Substitutions in a Minibinder Directed at Bacterial Thioredoxin

The target was bacterial thioredoxin: MAQRINKDNFEEKVLKSPLPVLVDFYSDSCIPCKQLSPVLGDIEDEREDTLSVYKVNVNYDMELAEKYDVMGVPALRLFVQGEVKAERAGAAGKADIEAWIDENLK

The starting minibinder was: SYRIPLNLFRNELQNQLPYLKKLTGKEPESEKRMMAETMVALAKDMKKYMPDLGYDFDGVISEVESYIENKQFKEAKEKSMKVVKELLKKLQ

Predicted starting complex, target first:
């Protein structure tokens, strides 16, 4: 399972990461988010040396949702060297998400 | 401002309605319980960020929690459908 992070460790975990970082913005009331969680866990396990994966609960960190213009959940943000490289809606199958990651890390 | 909370909750409510409509009652108890708990979570979160909406979130929370405790998941679904429709109107 991807580790939950918040505004207190976002800089350390995401912005200062030596690896690309996939951030999943979610909420406890979001049904598609619950279905996405195991998919991202599998991606994290398969890519542990090349990609970090974290999640942010928007209802506990609305400031982060505001900063990254998250207007719906699930929402994925791919960070590279502290900057958002790509964004997408998170409701998708594993293959679609992996293709998106690979395309944006070329 | 309410821009991000409004859009987040509208998005979640818009996703809830088709999800609720697809439930037949033949799902495992764990899925029916998740449906009802999700409505409670939504009501609690909307109460936190939209306290001035003029909606009885506490009443929704109490009623649905009672349905969960008594395993009245048909009633929980029916209430959830009503609540989602009412809140979508409020957020127009």
């Amino acid at each position: 399972m991807a580790q939950r992070i918040n505004k207190d460790n976002f800089e350390e975990k995401v912005l200062k990461s030596p690896l690309p970082v996939l951030v999943d913005f979610y909420s406890d009331s979001c049904i598609p988010c619950k279905q996405l969680s195991p998919v991202l866990g599998d991606i994290e396990d398969e890519r542990e040396d090349t990609l970090s994966v974290y999640k942010v609960n928007v209802n506990y960190d609305m400031e982060l949702a505001e900063k990254y213009d998250v207007m719906g959940v699930p929402a994925l943000r791919l960070f590279v060297q502290g900057e958002v490289k790509a964004e997408r809606a998170g409701a998708a199958g594993k293959a679609d998400i992996e293709a998106w990651i690979d395309e944006n890390l070329k | 401002s309410y821009r991000i909370p409004l859009n987040l909750f509208r998005n979640e409510l818009q996703n809830q309605l088709p999800y609720l409509k697809k439930l037949t009652g033949k799902e495992p108890e764990s899925e029916k319980r998740m449906m009802a708990e999700t409505m409670v979570a939504l009501a609690k979160d909307m109460k936190k960020y939209m306290p001035d909406l003029g909606y009885d979130f506490d009443g929704v929370i109490s009623e649905v929690e009672s349905y969960i405790e008594n395993k009245q998941f048909k009633e929980a679904k029916e209430k959830s459908m009503k609540v989602v429709k009412e809140l979508l109107k409020k957020l127009q």

All structures and outcomes described here were predicted by computation, and none was measured by experiment.

1. The substitutions Arg3Tyr, Tyr19Ile and Tyr49Met pushed predicted binding sharply downward from the starting design, which remained the incumbent, or best design so far. In the binder's first helix, Arg3 had formed a salt bridge with target Asp69, and Tyr19 had rested on target Ile31. In its second helix, Tyr49 had hydrogen-bonded to the backbone of target Asn59 and lain against Met62. The variant could not be placed reliably on the target, and no single substitution could be blamed.

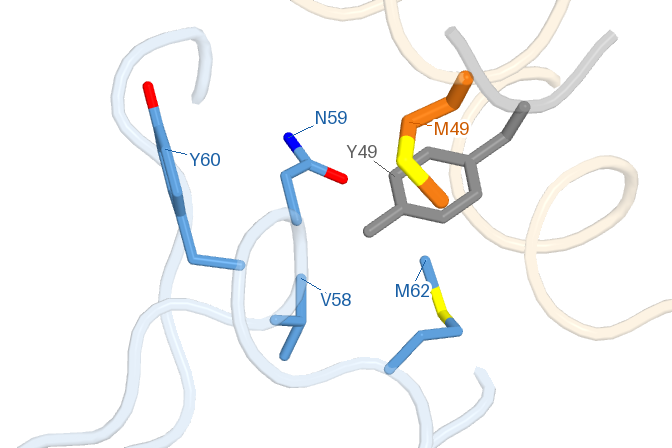
Tyr49Met is shown near target Val58, Asn59, Tyr60 and Met62, with the old side chain gray, the new one orange and target residues blue. These views use one predicted model apiece and draw its polar contacts as dashes; some don't hold up in repeat predictions, and the text doesn't count them.

2. The variant with Asn11Arg and Asn15Gln, assessed against the target, showed a loss in predicted affinity. Binder Asn11 had sat against target Gly72 and hydrogen-bonded to the backbone of Val73, whereas the longer arginine only grazed that loop. Binder position 15 made faint contact before and after. The missing backbone bond was a plausible cause, although the pairing left this unproven.

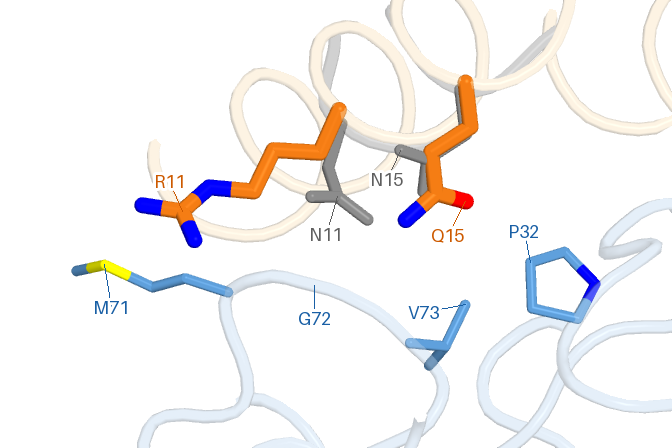
Asn11Arg and Asn15Gln are shown with target Pro32, Met71, Gly72 and Val73.

3. Together, Asn7Ile and Asn11Trp were predicted to disfavor complex formation strongly. Both binder asparagines had faced the same target loop, Asn7 at Met71 and Asn11 at Gly72 and Val73. No dependable binding geometry emerged. Exposed backbone generally suits small polar partners, so hydrophobic replacements may have been a poor match.

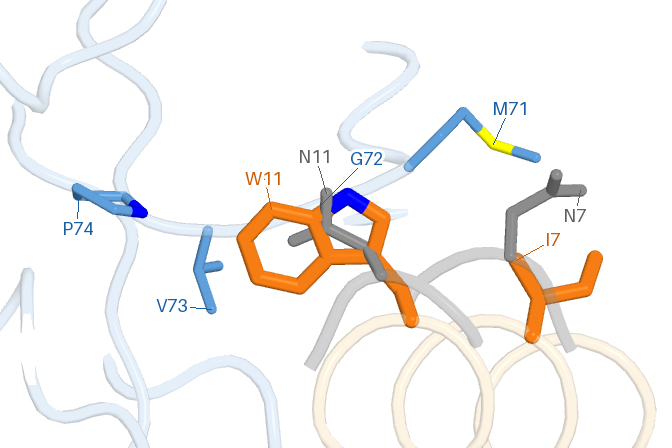
Asn7Ile and Asn11Trp are shown with target Met71, Gly72, Val73 and Pro74.

4. Carrying Arg3Gln and Phe9Leu, the modelled complex appeared far less stable than the incumbent's. Neutral glutamine could not reproduce the salt bridge from binder Arg3 to target Asp69, while binder Phe9 had only brushed target Asn59. The variant's placement was too uncertain to show which change mattered.

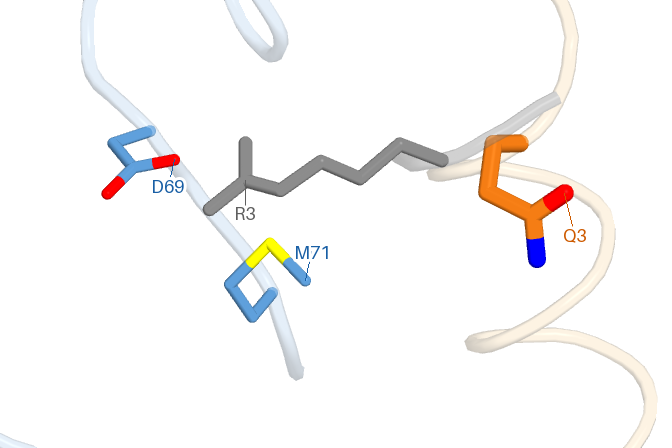
Arg3Gln is shown with target Asp69 and Met71.

5. Ile4Thr with Gln16His moved predicted binding upward, and this variant became the incumbent. Binder Ile4 had touched target Ala65, Glu66, Asp69 and Val70, but the smaller threonine kept only Ala65 and Glu66. Binder His16 lost glutamine's hydrogen bond to the backbone of target Ser29. Elsewhere, binder Glu12 gained a bond to the backbone of target Cys30, and the Arg3 salt bridge disappeared, suggesting that it was dispensable. These mostly reduced contacts did not readily explain the gain.

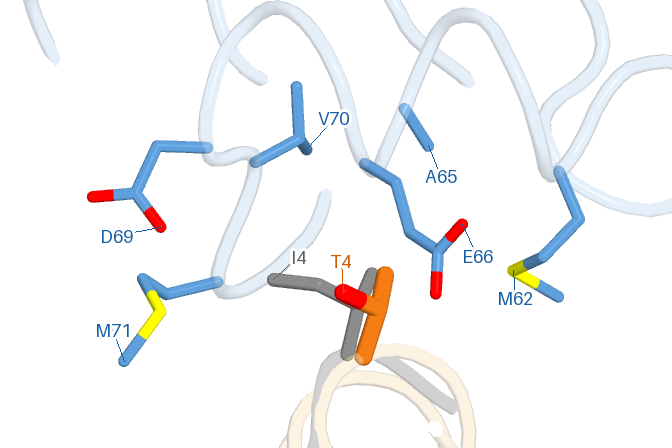
Ile4Thr is shown with target Met62, Ala65, Glu66, Asp69, Val70 and Met71.

6. The Pro5Leu variant registered a large loss in predicted affinity. Leucine lay on target Met62, as proline had, but other contacts changed. Binder Leu8 regained target Met71, while binder Thr4 left target Ala65, Lys48 lost its bond to the target's Asn59 backbone, and Tyr49 left Met62. In this setting, the larger side chain may have unsettled its neighbors.

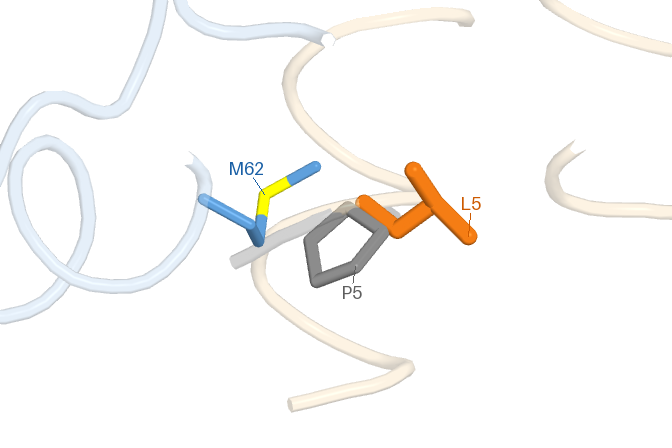
Pro5Leu is shown beside target Met62.

7. Asp45Asn was predicted to favor complex formation strongly, and it joined the incumbent. In the second helix, Asp45 had hydrogen-bonded to target Asn59. Asparagine bonded to that residue's backbone and also lay against target Met62. The binder shifted, with Thr4 now hydrogen-bonding to target Asp69 and Leu8 trading target Val70 for Met71. An amide can donate a hydrogen bond where a carboxylate cannot, and removing a negative charge near the target's acidic helix may also have helped.

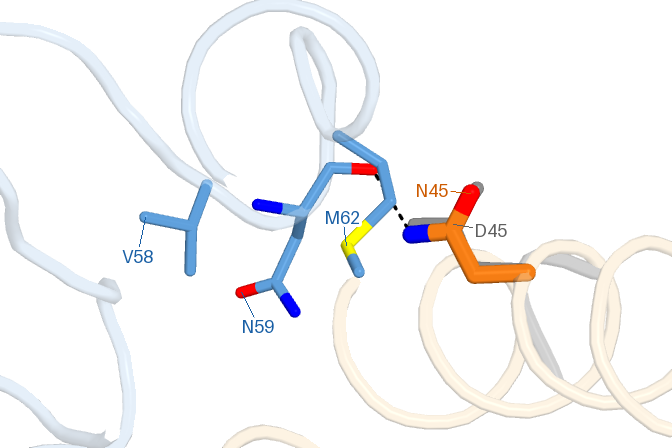
Asp45Asn is shown with target Val58, Asn59 and Met62, the old binder superimposed on the new pose.

8. With Asn11Ala, Tyr19Phe and Met34Tyr, the complex was computed to be much less stable than the incumbent's. Alanine lost the bond to the backbone of target Val73, and binder Phe19 kept target Ser29 but not Ile31. Binder Tyr34 gained a hydrogen bond to target Asp28, while Tyr49 lost one to target Glu66. Replacing Asn11 had again accompanied a decline, though not in isolation.

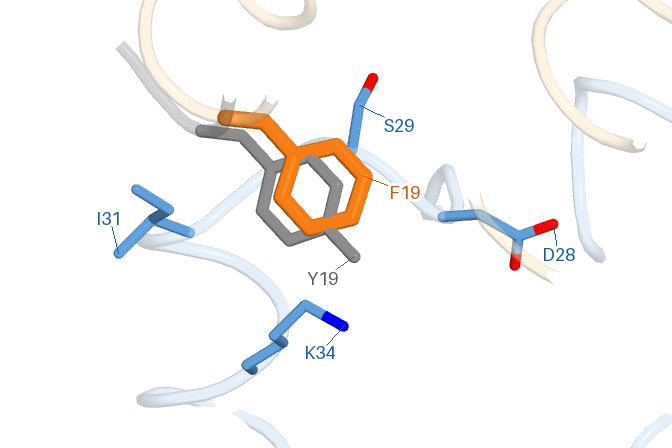
Tyr19Phe is shown with target Asp28, Ser29, Ile31 and Lys34.

9. Glu12Asp drove predicted binding downward. In the incumbent, binder Glu12 reached target Asn59, whereas the shorter aspartate hydrogen-bonded to target Ser27 and Ser29. The binder moved, separating Thr4 from target Asp69 and Leu8 from target Met71. This largely undid the rearrangement seen with Asp45Asn, which may explain why the new hydrogen bonds did not compensate.

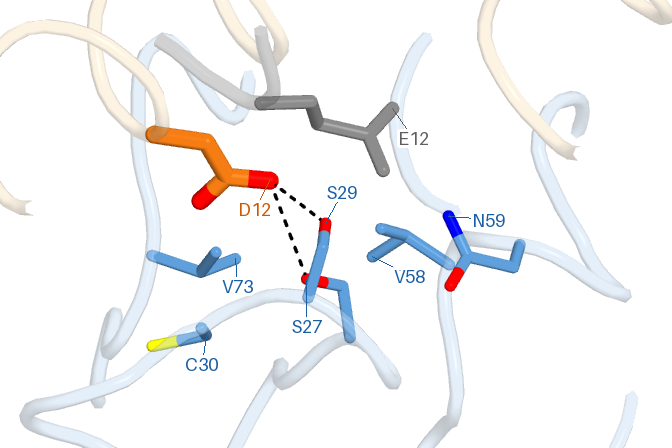
Glu12Asp is shown with target Ser27, Ser29, Cys30, Val58, Asn59 and Val73.

10. The variant bearing Thr4Arg and Asn7His showed a steep fall in computed affinity. Arginine replaced threonine's hydrogen bond to target Asp69 with a salt bridge and also reached Met62, Glu66 and Val70. Histidine stayed on target Met71. However, the binder shifted, and its Pro5 and Phe9 left target Met62. The attractive charge pair apparently came at the expense of nonpolar packing.

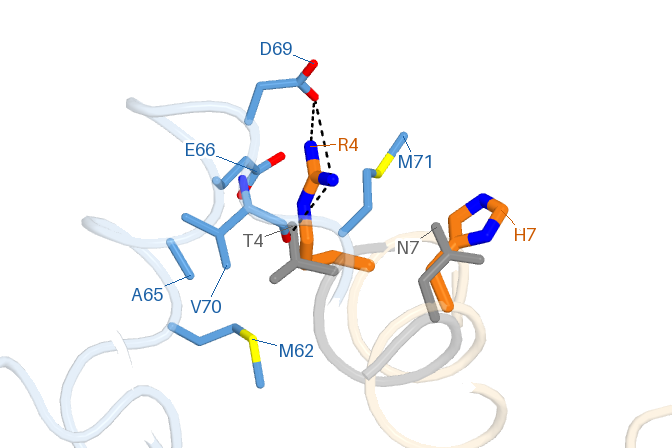
Thr4Arg and Asn7His are shown with target Met62, Ala65, Glu66 and Asp69 to Met71, the old binder overlaid on the new pose.

11. Asn11Val was expected to disfavor complex formation markedly. Valine still rested on target Gly72 but could not hydrogen-bond to the backbone of Val73. Because this substitution stood alone and no other contact changed, it gave the clearest evidence that the amide's bond mattered, in agreement with the arginine, tryptophan and alanine variants.

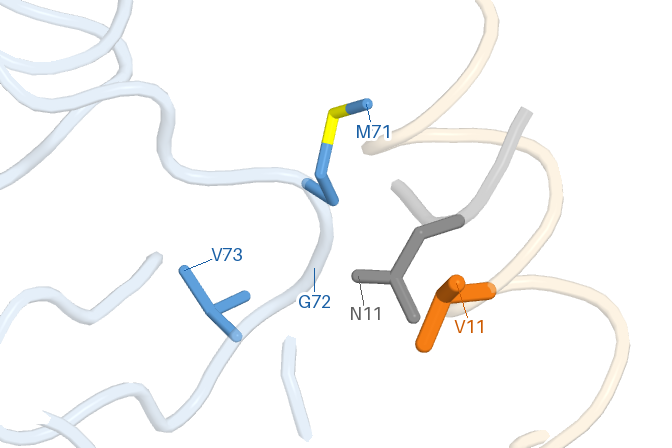
Asn11Val is shown with target Met71, Gly72 and Val73.

12. Carrying Thr4Met, the predicted complex appeared far less stable than the incumbent's. Methionine gave up the hydrogen bond to target Asp69 and spread across Met62, Glu66 and Val70. As with arginine, the binder moved and its Pro5 and Phe9 left target Met62. Binder Leu8 also lost target Met71. A long side chain at position 4 seemed to displace its neighbors from their places on the target.

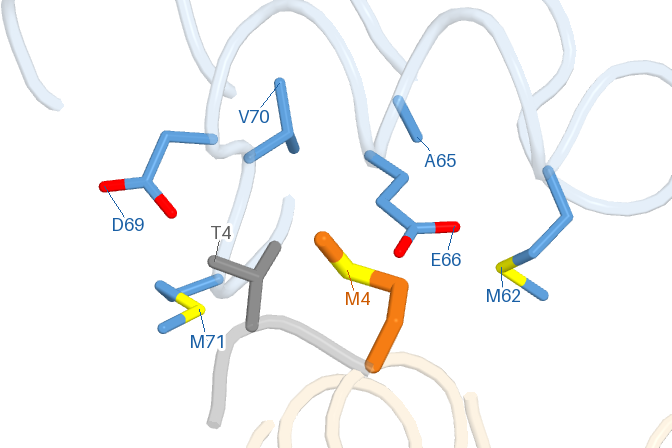
Thr4Met is shown with target Met62, Ala65, Glu66, Asp69, Val70 and Met71.

13. Asn15His lowered predicted binding. Binder Asn15 had lain against target Cys30, while histidine met Pro32 instead. In the binder's second helix, Ala41 lost contact with target Asn59, and Tyr49 lost its bond to target Glu66. The ring may have fitted this edge less well than the compact amide.

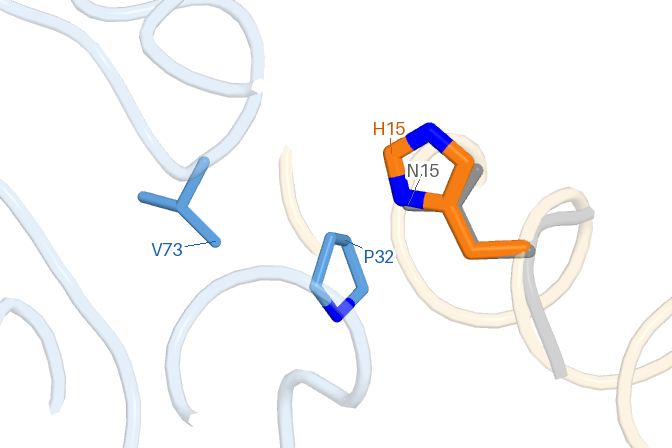
Asn15His is shown with target Pro32 and Val73, the old binder laid over the new pose.

14. The variant combining Thr38Ser and Leu42Lys showed essentially no change in predicted affinity, and the incumbent was kept. Both original side chains, in the second helix, had only skimmed the target. Serine formed a hydrogen bond to target Asn59, and lysine bonded to target Ser29 and Asn59. Such bonds may merely have replaced equally good ones to water.

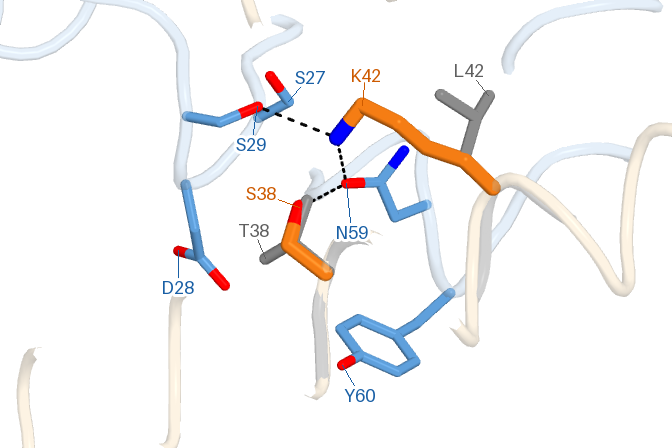
Thr38Ser and Leu42Lys are shown with target Ser27, Asp28, Ser29, Asn59 and Tyr60.

15. Tyr49Glu was computed to disfavor complex formation heavily. Binder Tyr49 had covered target Met62 and hydrogen-bonded to Glu66. Glutamate kept only the Met62 contact, and the binder shifted, parting Thr4 from target Asp69 and Leu8 from target Met71. Losing the aromatic ring and bringing negative charge toward an acidic helix could both have contributed.

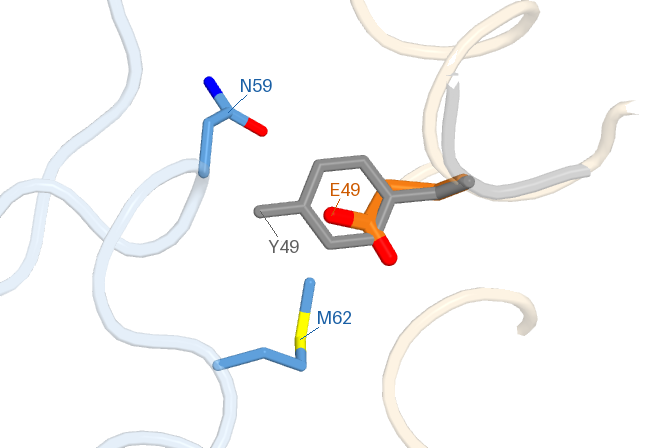
Tyr49Glu is shown with target Asn59 and Met62, the old binder superimposed on the new pose.

16. With Leu42Thr, the modelled complex appeared about as stable as the incumbent's and was not adopted. Like leucine, threonine scarcely reached target Asn59. Binder His16 lost a hydrogen bond to target Ser29, and Asn45 left target Met62, without evident cost. Position 42 seemed peripheral and tolerant.

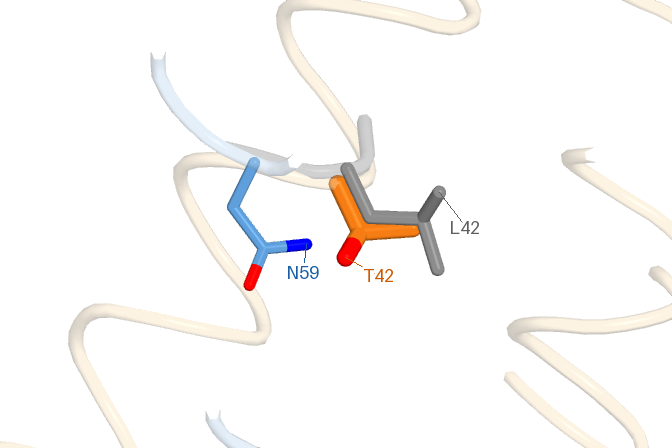
Leu42Thr is shown beside target Asn59.

17. Asn7Lys, Glu12Lys and Tyr49Phe sent predicted binding far downward. The original binder residues had, respectively, touched target Met71, hydrogen-bonded to Asn59, and spanned Met62 and Glu66. The variant reversed a charge, added another and removed a hydroxyl. No trustworthy complex resulted, so these effects could not be separated.

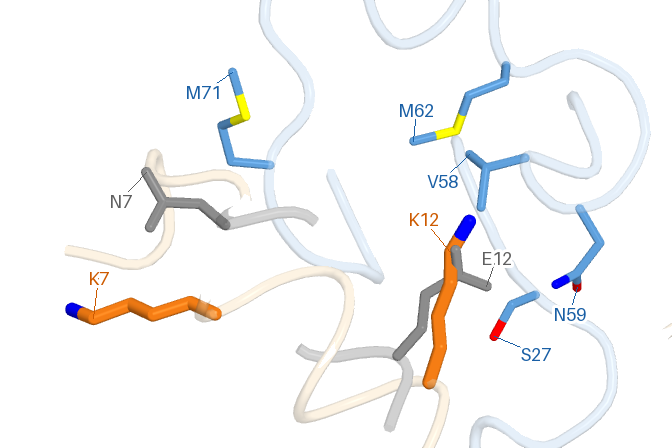
Asn7Lys and Glu12Lys are shown with target Ser27, Val58, Asn59, Met62 and Met71.

18. The variant with Pro5Leu, Glu12Leu and Thr38Asp showed a gain in predicted affinity and became the incumbent. Binder Leu5 lay on target Met62 and Glu66, and the backbone of binder Ser1 bonded to Glu66. Leu12 exchanged glutamate's bond to target Asn59 for nonpolar contact with Val58, which binder Leu8 vacated. Asp38 hydrogen-bonded to target Ser29 and Asn59, despite the like charge of nearby target Asp28. Pro5Leu alone had fared badly in an earlier incumbent, so its effect probably depended on context, and no one substitution could be credited.

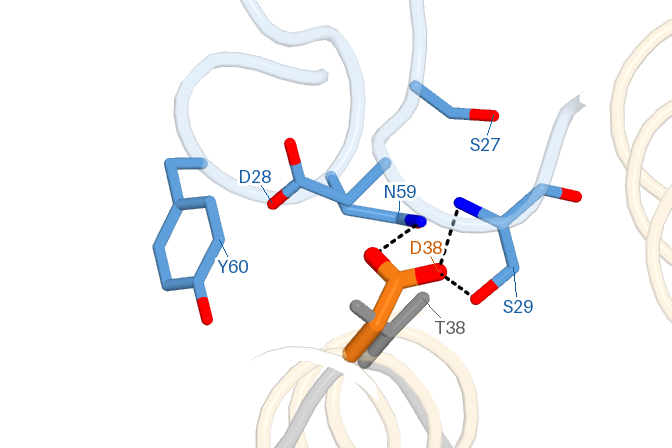
Thr38Asp is shown with target Ser27, Asp28, Ser29, Asn59 and Tyr60.

19. His16Lys, Met34Val and Met35Phe were predicted to leave complex formation largely unaffected and were not retained. Lysine preserved histidine's hydrogen bond to target Ser29, valine stayed against target Asp28, and binder position 35 remained marginal. Binder Asp38 lost its bond to the backbone of target Ser29, but the interface otherwise held, consistent with the unchanged outcome.

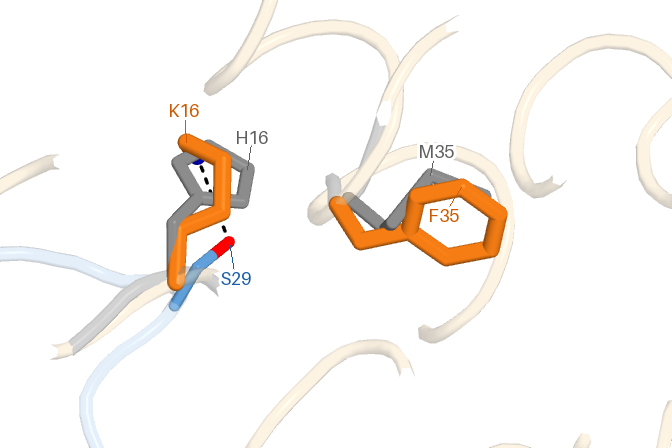
His16Lys and Met35Phe are shown with target Ser29.

The best design overall was variant 18, which carried Ile4Thr, Pro5Leu, Glu12Leu, Gln16His, Thr38Asp and Asp45Asn. Its interface was modelled with confidence, and its predicted binding far exceeded that of the starting design.

Its sequence was: SYRTLLNLFRNLLQNHLPYLKKLTGKEPESEKRMMAEDMVALAKNMKKYMPDLGYDFDGVISEVESYIENKQFKEAKEKSMKVVKELLKKLQ

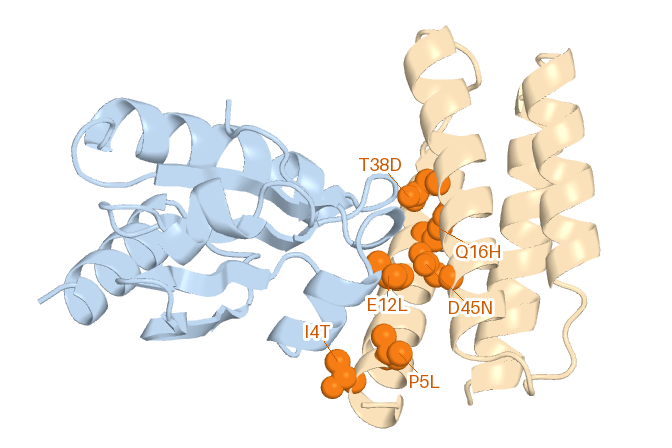
The whole final complex is shown with the target pale blue, the binder pale orange and side chains differing from the start as orange spheres.

The predictions favored compact polar side chains facing the target's backbone and nonpolar packing around its Met62. The best supported choices were binder Asn11, bonded to the backbone of target Val73, and a neutral Asn45, bonded to that of target Asn59. Binder position 4 suited a small hydroxyl-bearing residue beside target Asp69. Leu5, Leu8, Phe9 and Tyr49 of the binder surrounded target Met62, with Leu8 also reaching Met71. Binder Leu12 on target Val58 and Asp38 at target Ser29 and Asn59 were favored only as part of a combination with Leu5. Binder positions 16, 34, 35 and 42 appeared tolerant.

The predictions argued against replacing binder Asn11, placing long side chains at position 4 or histidine at 15, and using aspartate at 12 or 45 or glutamate at 49. Added hydrogen bonds and salt bridges did not guarantee better predicted binding, especially when they drew the binder away from target Met62 or Met71.